Recognition of an archaeal DUF424 protein by a nanobody

The nanobody covers a largely hydrophobic surface of an archaeal DUF424 domain-containing protein, formed by several strands, their neighboring loops and a helical edge. All structures here are computed, and the consequences of each change are deduced from modelled complexes rather than measured.

Target: MWSEVTYKGQVRLADMYYSRSIQYQGSLMINICDAELIGSRIREGNLEVEISKDYFHERIGEEDAIALLRSCSIANLVGKRIVAKALEMRLASPHSVRYINGVPFLMLFKFVHTY

Starting nanobody: QVQLQESGGGLVMTGGSLRLSCAVSGRTDNIVLVAWFRQAPGKEREFVSGMRWDDGKLYSADSVKDRFTISRDKTKNTVYLQMNSLKPEDTAVYYCAAIVQPLGGGRIYFIAHIYWGQGTQVTVSS

Numbering is sequential along each chain, not by an antibody scheme. Changed residues always belong to the nanobody. Each mutant is built on and compared with the reference, the best design so far.

1. Asp54 to Arg, Tyr109 to Phe and Ile114 to Val alter a salt bridge with target Arg98 and packing against target Tyr55 and Met29, respectively. The mutant is predicted to bind more weakly and has no reliable pose. Placing a positive charge near target Arg98 is a plausible cause, though the changes cannot be separated.

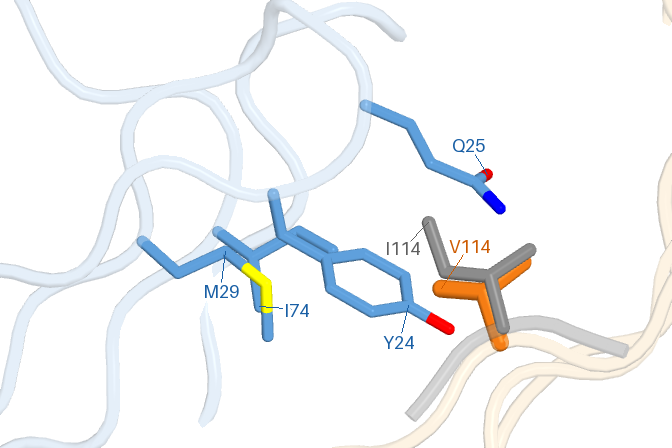
Ile114 to Val near target Tyr24, Gln25, Met29 and Ile74, with the old side chain gray, the new one orange and target residues blue. The close-ups each come from a single predicted structure, whose polar contacts are dashed; only those that persist from model to model count as bonds in the text.

2. Leu33 to Phe in CDR1 accompanies Ile99 to Val in CDR3. Both original residues lie against target Phe109 and Phe111, and Ile99 also meets target Ile74. Predicted affinity is about the same, so the reference stays. Phe33 keeps both aromatic partners, while the shorter Val99 retains only target Ile74.

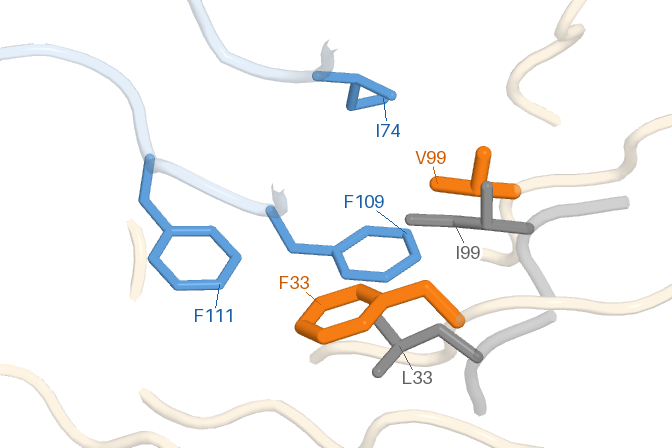
Leu33 to Phe and Ile99 to Val with target Ile74, Phe109 and Phe111.

3. Leu33 to Phe is now combined with Tyr109 to Leu and Ala112 to Leu, at CDR3 positions resting on target Tyr55 and Met29, respectively. The predicted effect is neutral. Phe33 preserves its contacts, Leu109 only grazes target Tyr55, and Leu112 reaches target Ile74 as well as Met29.

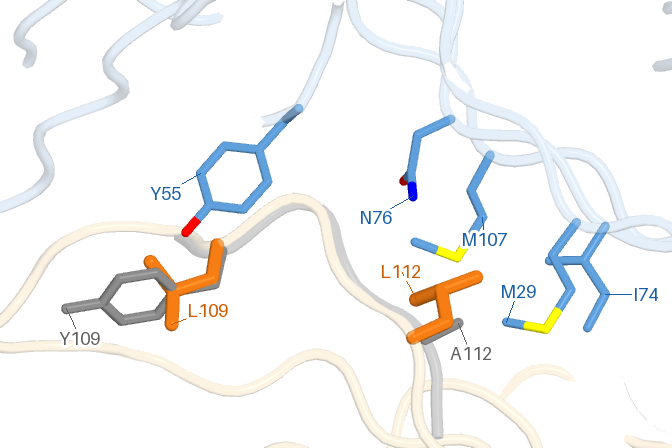
Ala112 to Leu and Tyr109 to Leu with target Met29, Tyr55 and Ile74.

4. This mutant carries just Leu33 to Phe, beside target Phe109 and Phe111, and Ala112 to Leu, over target Met29. Again it is level with the reference by the score. Leu112 adds target Ile74, but nanobody Gln101 loses its hydrogen bond to target Asn76. Comparison with mutant 3 suggests that the ring of nanobody Tyr109 contributes little.

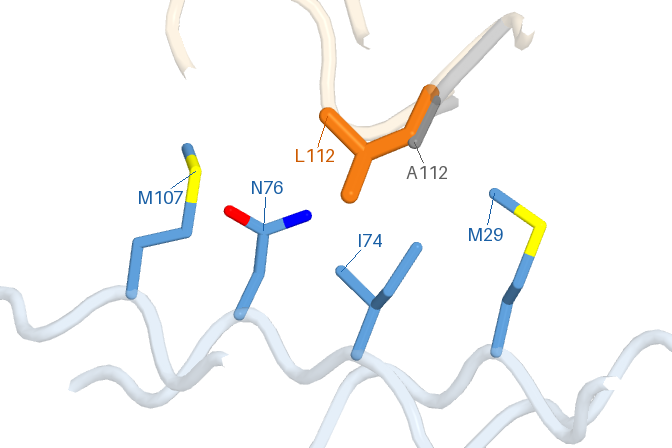
Ala112 to Leu with target Met29, Ile74, Asn76 and Met107.

5. Tyr59 to Thr removes a ring from target Phe109, Arg107 to Thr alters a marginal contact with target Glu48, and Phe110 to Arg replaces a side chain enclosed by target Val49, Ile51, Tyr55, Phe56, Asn76, Val78 and Phe105. Predicted affinity falls steeply, and no dependable pose emerges. The likeliest reason is the cost of burying a charge in that mostly nonpolar pocket.

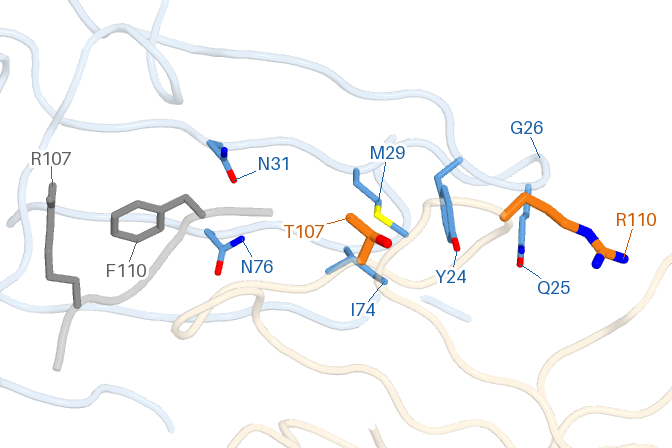
Phe110 to Arg and Arg107 to Thr, laid onto the reference pose, with target Met29, Asn31, Ile74 and Asn76.

6. Ile108 to Phe, Tyr109 to Glu and Phe110 to His change consecutive CDR3 residues that touch target Leu47 and Val49, target Tyr55, and the pocket, respectively. The result is a poorer predicted binder whose placement is uncertain. Histidine keeps a ring but brings polar nitrogens that the pocket may leave unsatisfied; the other changes could also contribute.

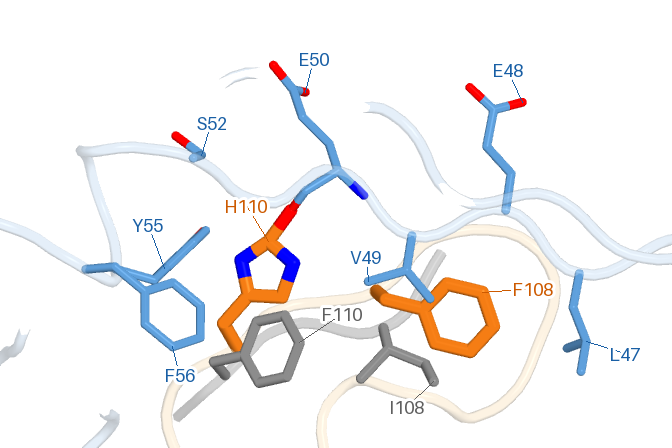
Phe110 to His and Ile108 to Phe with target Leu47, Val49, Tyr55 and Phe56.

7. Arg52 to Asn affects a CDR2 residue lying against target Ser96, near the like charge of target Arg98. With it come Ile108 to Tyr, at target Leu47 and Val49, and Phe110 to Leu in the pocket. The mutant is inferior by the score and lacks a trustworthy pose. Leucine is nonpolar but may underfill the pocket, while tyrosine may be too bulky at 108.

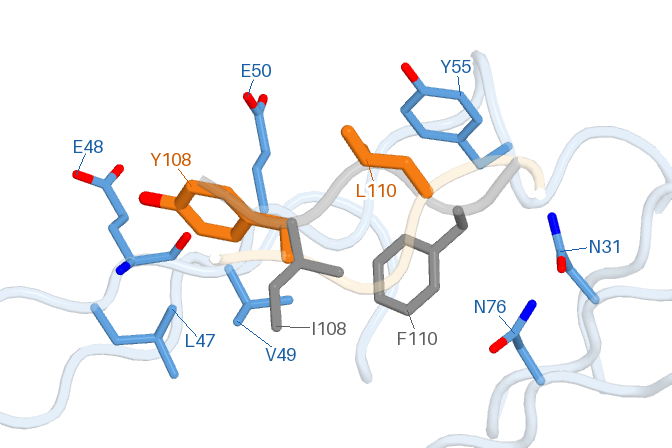
Phe110 to Leu and Ile108 to Tyr, laid onto the reference pose, with target Asn31, Leu47, Val49 and Tyr55.

8. Gly106 to Ile changes a residue whose backbone pairs with that of target Glu48. Ile108 to Ser and Ile114 to Leu alter contacts with target Leu47 and Val49, and with target Met29. The predicted effect is negative, with the pose unresolved. A branched side chain may restrict the backbone at 106, and serine offers little nonpolar surface at 108.

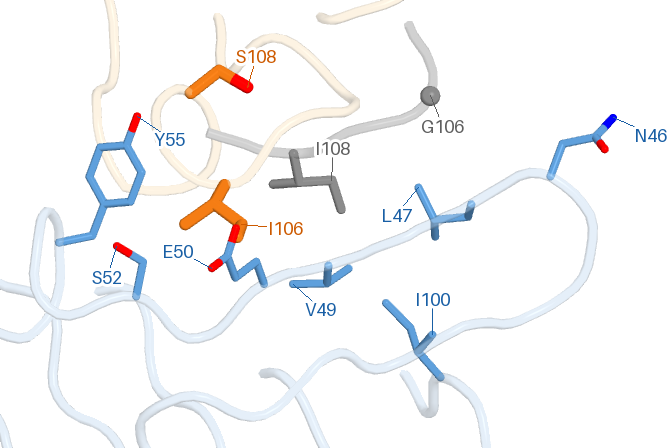
Gly106 to Ile and Ile108 to Ser, laid onto the reference pose, with target Asn46, Leu47 and Val49.

9. Leu33 to Phe joins Tyr59 to His and Ile108 to Leu; the old residues touch target Phe109 and Phe111, Phe109 alone, and Leu47 and Val49, respectively. This mutant is predicted to bind more tightly and becomes the reference. Phe33 holds its contacts and His59 merely brushes target Phe109. Leu108 gives up target Leu47 but keeps Val49 and pairs with the backbone of target Glu48, while nanobody Arg52 gains a hydrogen bond to the backbone of target Met107. Since Phe33 appeared in three neutral mutants, the other changes more probably explain the gain.

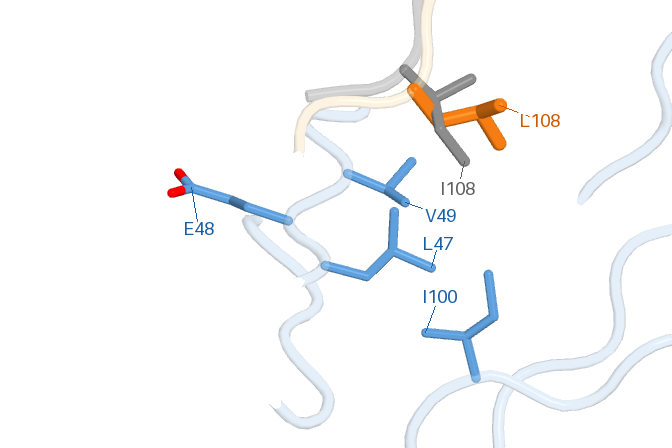
Ile108 to Leu with target Leu47, Glu48 and Val49.

10. Phe33 to Met replaces the ring beside target Phe109 and Phe111, and Phe110 to Tyr adds a hydroxyl to the ring in the pocket. The mutant is a much poorer predicted binder, without a credible pose. Position 33 accepts both leucine and phenylalanine, so suspicion falls on the hydroxyl, which may find neither room nor a partner.

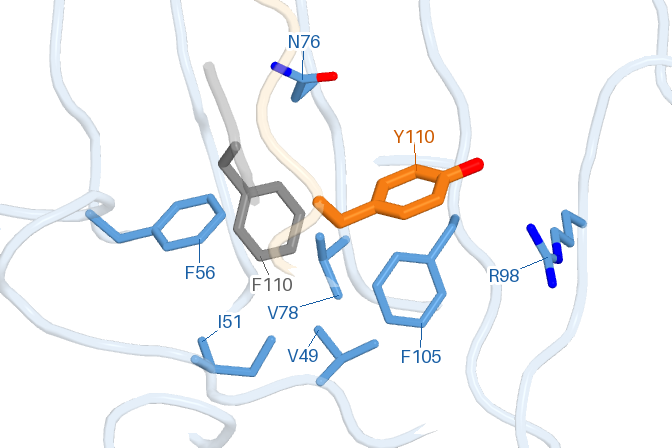
Phe110 to Tyr with target Val49, Ile51, Phe56, Val78 and Phe105.

11. Lys57 to Arg changes a CDR2 residue with no lasting target contact, and Ile111 to Lys one that rests on target Tyr55. Predicted affinity rises, and both are carried forward. Arg57 lies against target Ser93 and His95, whereas Lys111 only skims target Tyr55 and Asn76. The broad guanidinium group probably extends the interface at the helical edge, although neither change is tested alone.

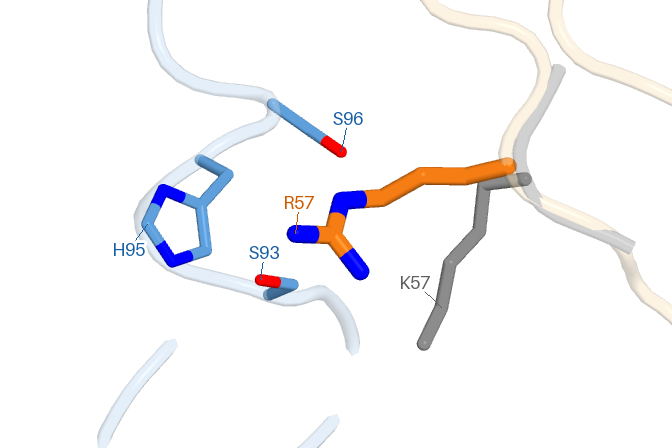
Lys57 to Arg with target Ser93, His95 and Ser96.

12. Leu58 to Thr, at a position without steady contact, accompanies Ile99 to Val and Ala112 to Leu. Ile99 touches target Ile74, Phe109 and Phe111; Ala112 just reaches target Tyr24 and Met29. The mutant is superior by the score and becomes the reference. Thr58 still has no steady partner, Val99 releases target Phe111, and Leu112 settles on target Met29. Nanobody His59 gains a hydrogen bond to the backbone of target Lys110, and a bond to target Asn76 passes from nanobody Gln101 to the backbone of nanobody Phe110. Val99 and Leu112 appeared separately in neutral mutants, so the benefit may depend on their combination, on Thr58 or on the newer background.

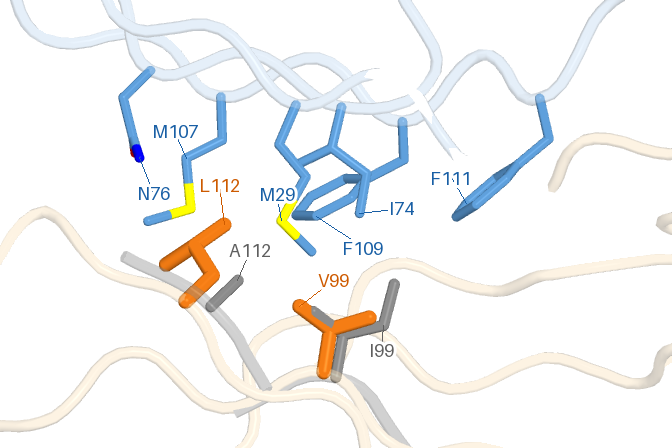
Ile99 to Val and Ala112 to Leu with target Met29, Ile74, Phe109 and Phe111.

13. Arg52 to Tyr replaces a residue that packs against target Ser96 and Phe109 and hydrogen-bonds to Ser96 and the backbone of target Met107. His113 to Thr alters a faint contact with target Tyr24, and Ile114 to Leu the packing on target Tyr24, Met29 and Ile74. The predicted effect is strongly negative. Thr113 meets target Tyr24, but Tyr52 loses target Ser96, and Leu114 trades target Met29 for a backbone hydrogen bond to Gln25. Contacts of nanobody Arg57, Gln101 and Phe110 also lapse, suggesting a wider disturbance.

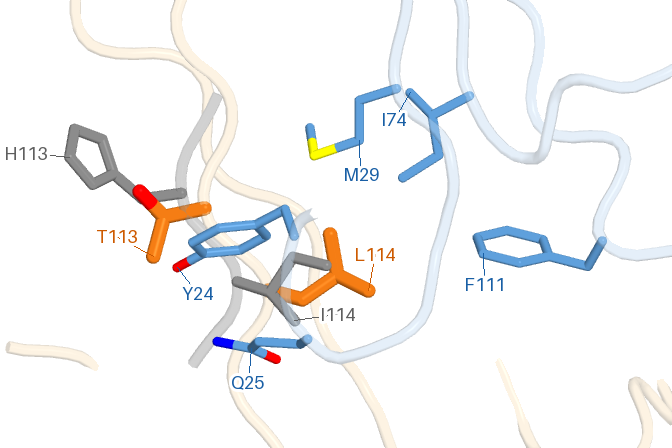
Ile114 to Leu and His113 to Thr with target Tyr24, Gln25, Met29 and Ile74.

14. Asp55 to Tyr and Lys111 to Ile change residues that only graze the target, the first at His95 and Ser96, the second at Tyr55. This mutant is predicted to bind far more weakly. The new side chains pack against target His95 and Tyr55, respectively, yet nanobody Arg57 loses its packing on His95, and hydrogen bonds from nanobody His59 and Phe110 disappear. The added ring may displace Arg57, exchanging a useful contact for a poorer one.

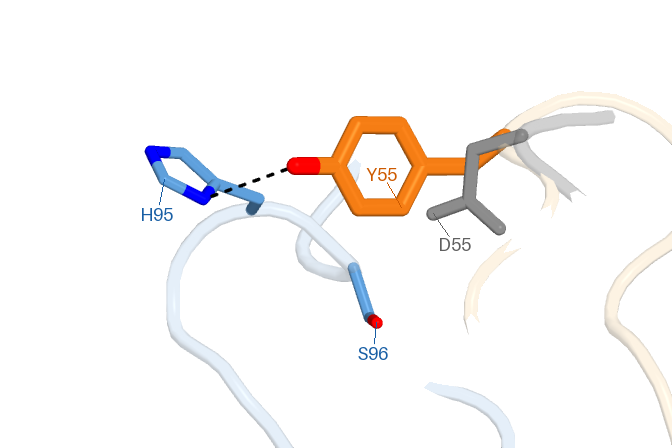
Asp55 to Tyr with target His95 and Ser96.

15. Arg57 to Glu reverses the charge of a residue that packs against target Ser93 and His95 and hydrogen-bonds to the latter. Tyr109 to Leu alters a slight contact with target Tyr55. Predicted affinity falls. Glu57 bonds to target Ser96 instead, Leu109 remains marginal, and nanobody Phe110 loses its backbone bond to target Asn76. Because Leu109 was tolerated earlier, loss of the arginine is the likelier cause.

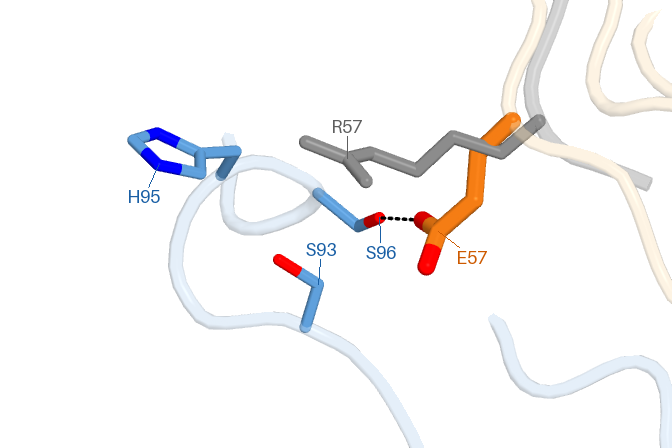
Arg57 to Glu with target Ser93, His95 and Ser96.

16. Arg52 to Tyr, at target Ser96, Met107 and Phe109, is combined with His59 to Tyr and Arg107 to Lys. His59 bonds to the backbone of target Lys110, and Arg107 forms a salt bridge with target Glu50. The mutant is markedly inferior by the score. Tyr52 keeps only target Phe109, Tyr59 bonds to that residue's backbone, and Lys107 preserves the bridge but approaches the like charge of target Arg41. Nanobody Arg57, Gln101 and Ile114 also shed contacts. Both Tyr52 mutants fare badly, which suggests that a rigid ring cannot reproduce arginine's reach and hydrogen bonding.

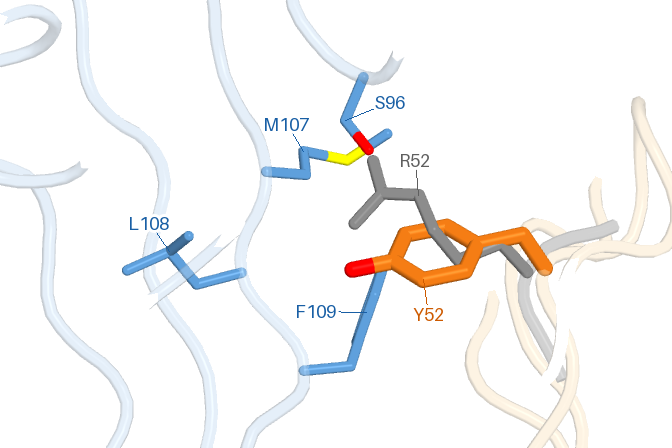
Arg52 to Tyr with target Ser96, Met107 and Phe109.

17. Arg57 to Leu alters the contact with target Ser93 and His95, and Leu108 to Ile the residue packed on target Val49 and paired with target Glu48. The outcome is a poorer predicted binder. Ile108 keeps both interactions and regains target Leu47, while Leu57 scarcely reaches target Ser93 and Ser96. As in mutant 15, losing the arginine's hold on target His95 is the probable reason.

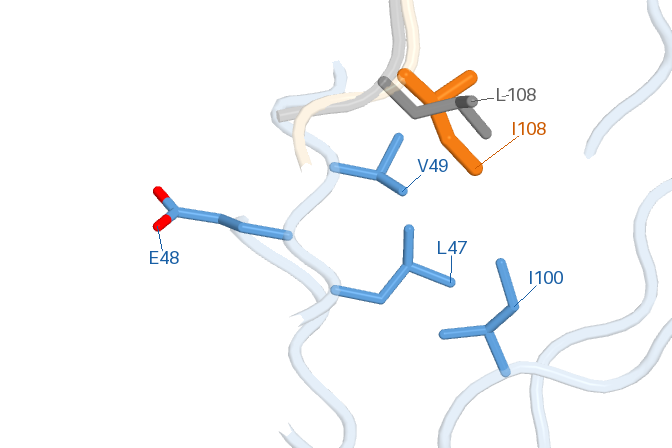
Leu108 to Ile with target Leu47, Glu48 and Val49.

Mutant 12 is the best design overall, with a confidently modelled interface and much higher predicted affinity than the start. It carries Phe33, Arg57, Thr58, His59, Val99, Leu108, Lys111 and Leu112.

Final nanobody: QVQLQESGGGLVMTGGSLRLSCAVSGRTDNIVFVAWFRQAPGKEREFVSGMRWDDGRTHSADSVKDRFTISRDKTKNTVYLQMNSLKPEDTAVYYCAAVVQPLGGGRLYFKLHIYWGQGTQVTVSS

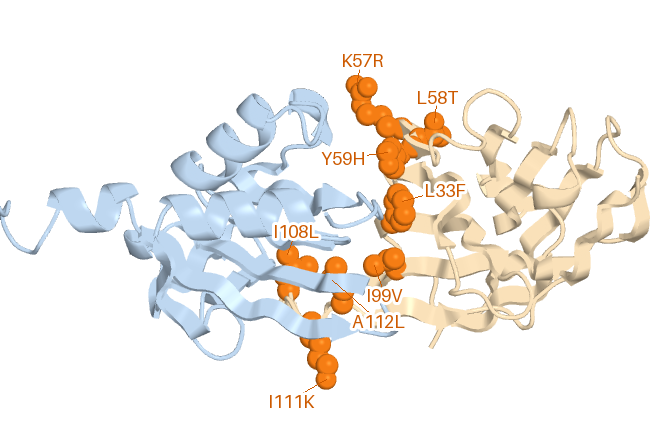
The final complex, with the target pale blue, the nanobody pale orange and side chains that differ from the start as orange spheres.

The predictions favor a binder anchored by phenylalanine at 110, in the pocket lined by target Val49, Ile51, Tyr55, Phe56, Val78 and Phe105. Every mutant replacing it scores lower, though always alongside other changes. Nearby, the favored CDR3 pairs Gly106 and Leu108 with the backbone of target Glu48 and offers Arg107 to target Glu50. Aliphatic side chains at 99, 112 and 114 cover target Met29 and Ile74, while nanobody Val32, Phe33, Phe37 and Phe47 together cover target Phe109 and Phe111. At the polar edge, the models prefer arginine at 52 and 57 for target Ser93, His95 and Ser96, with His59 bonding to the target backbone. They argue against charged, polar or smaller residues at 110, aromatic rings at 52, 55 and 108, and added packing that costs established hydrogen bonds.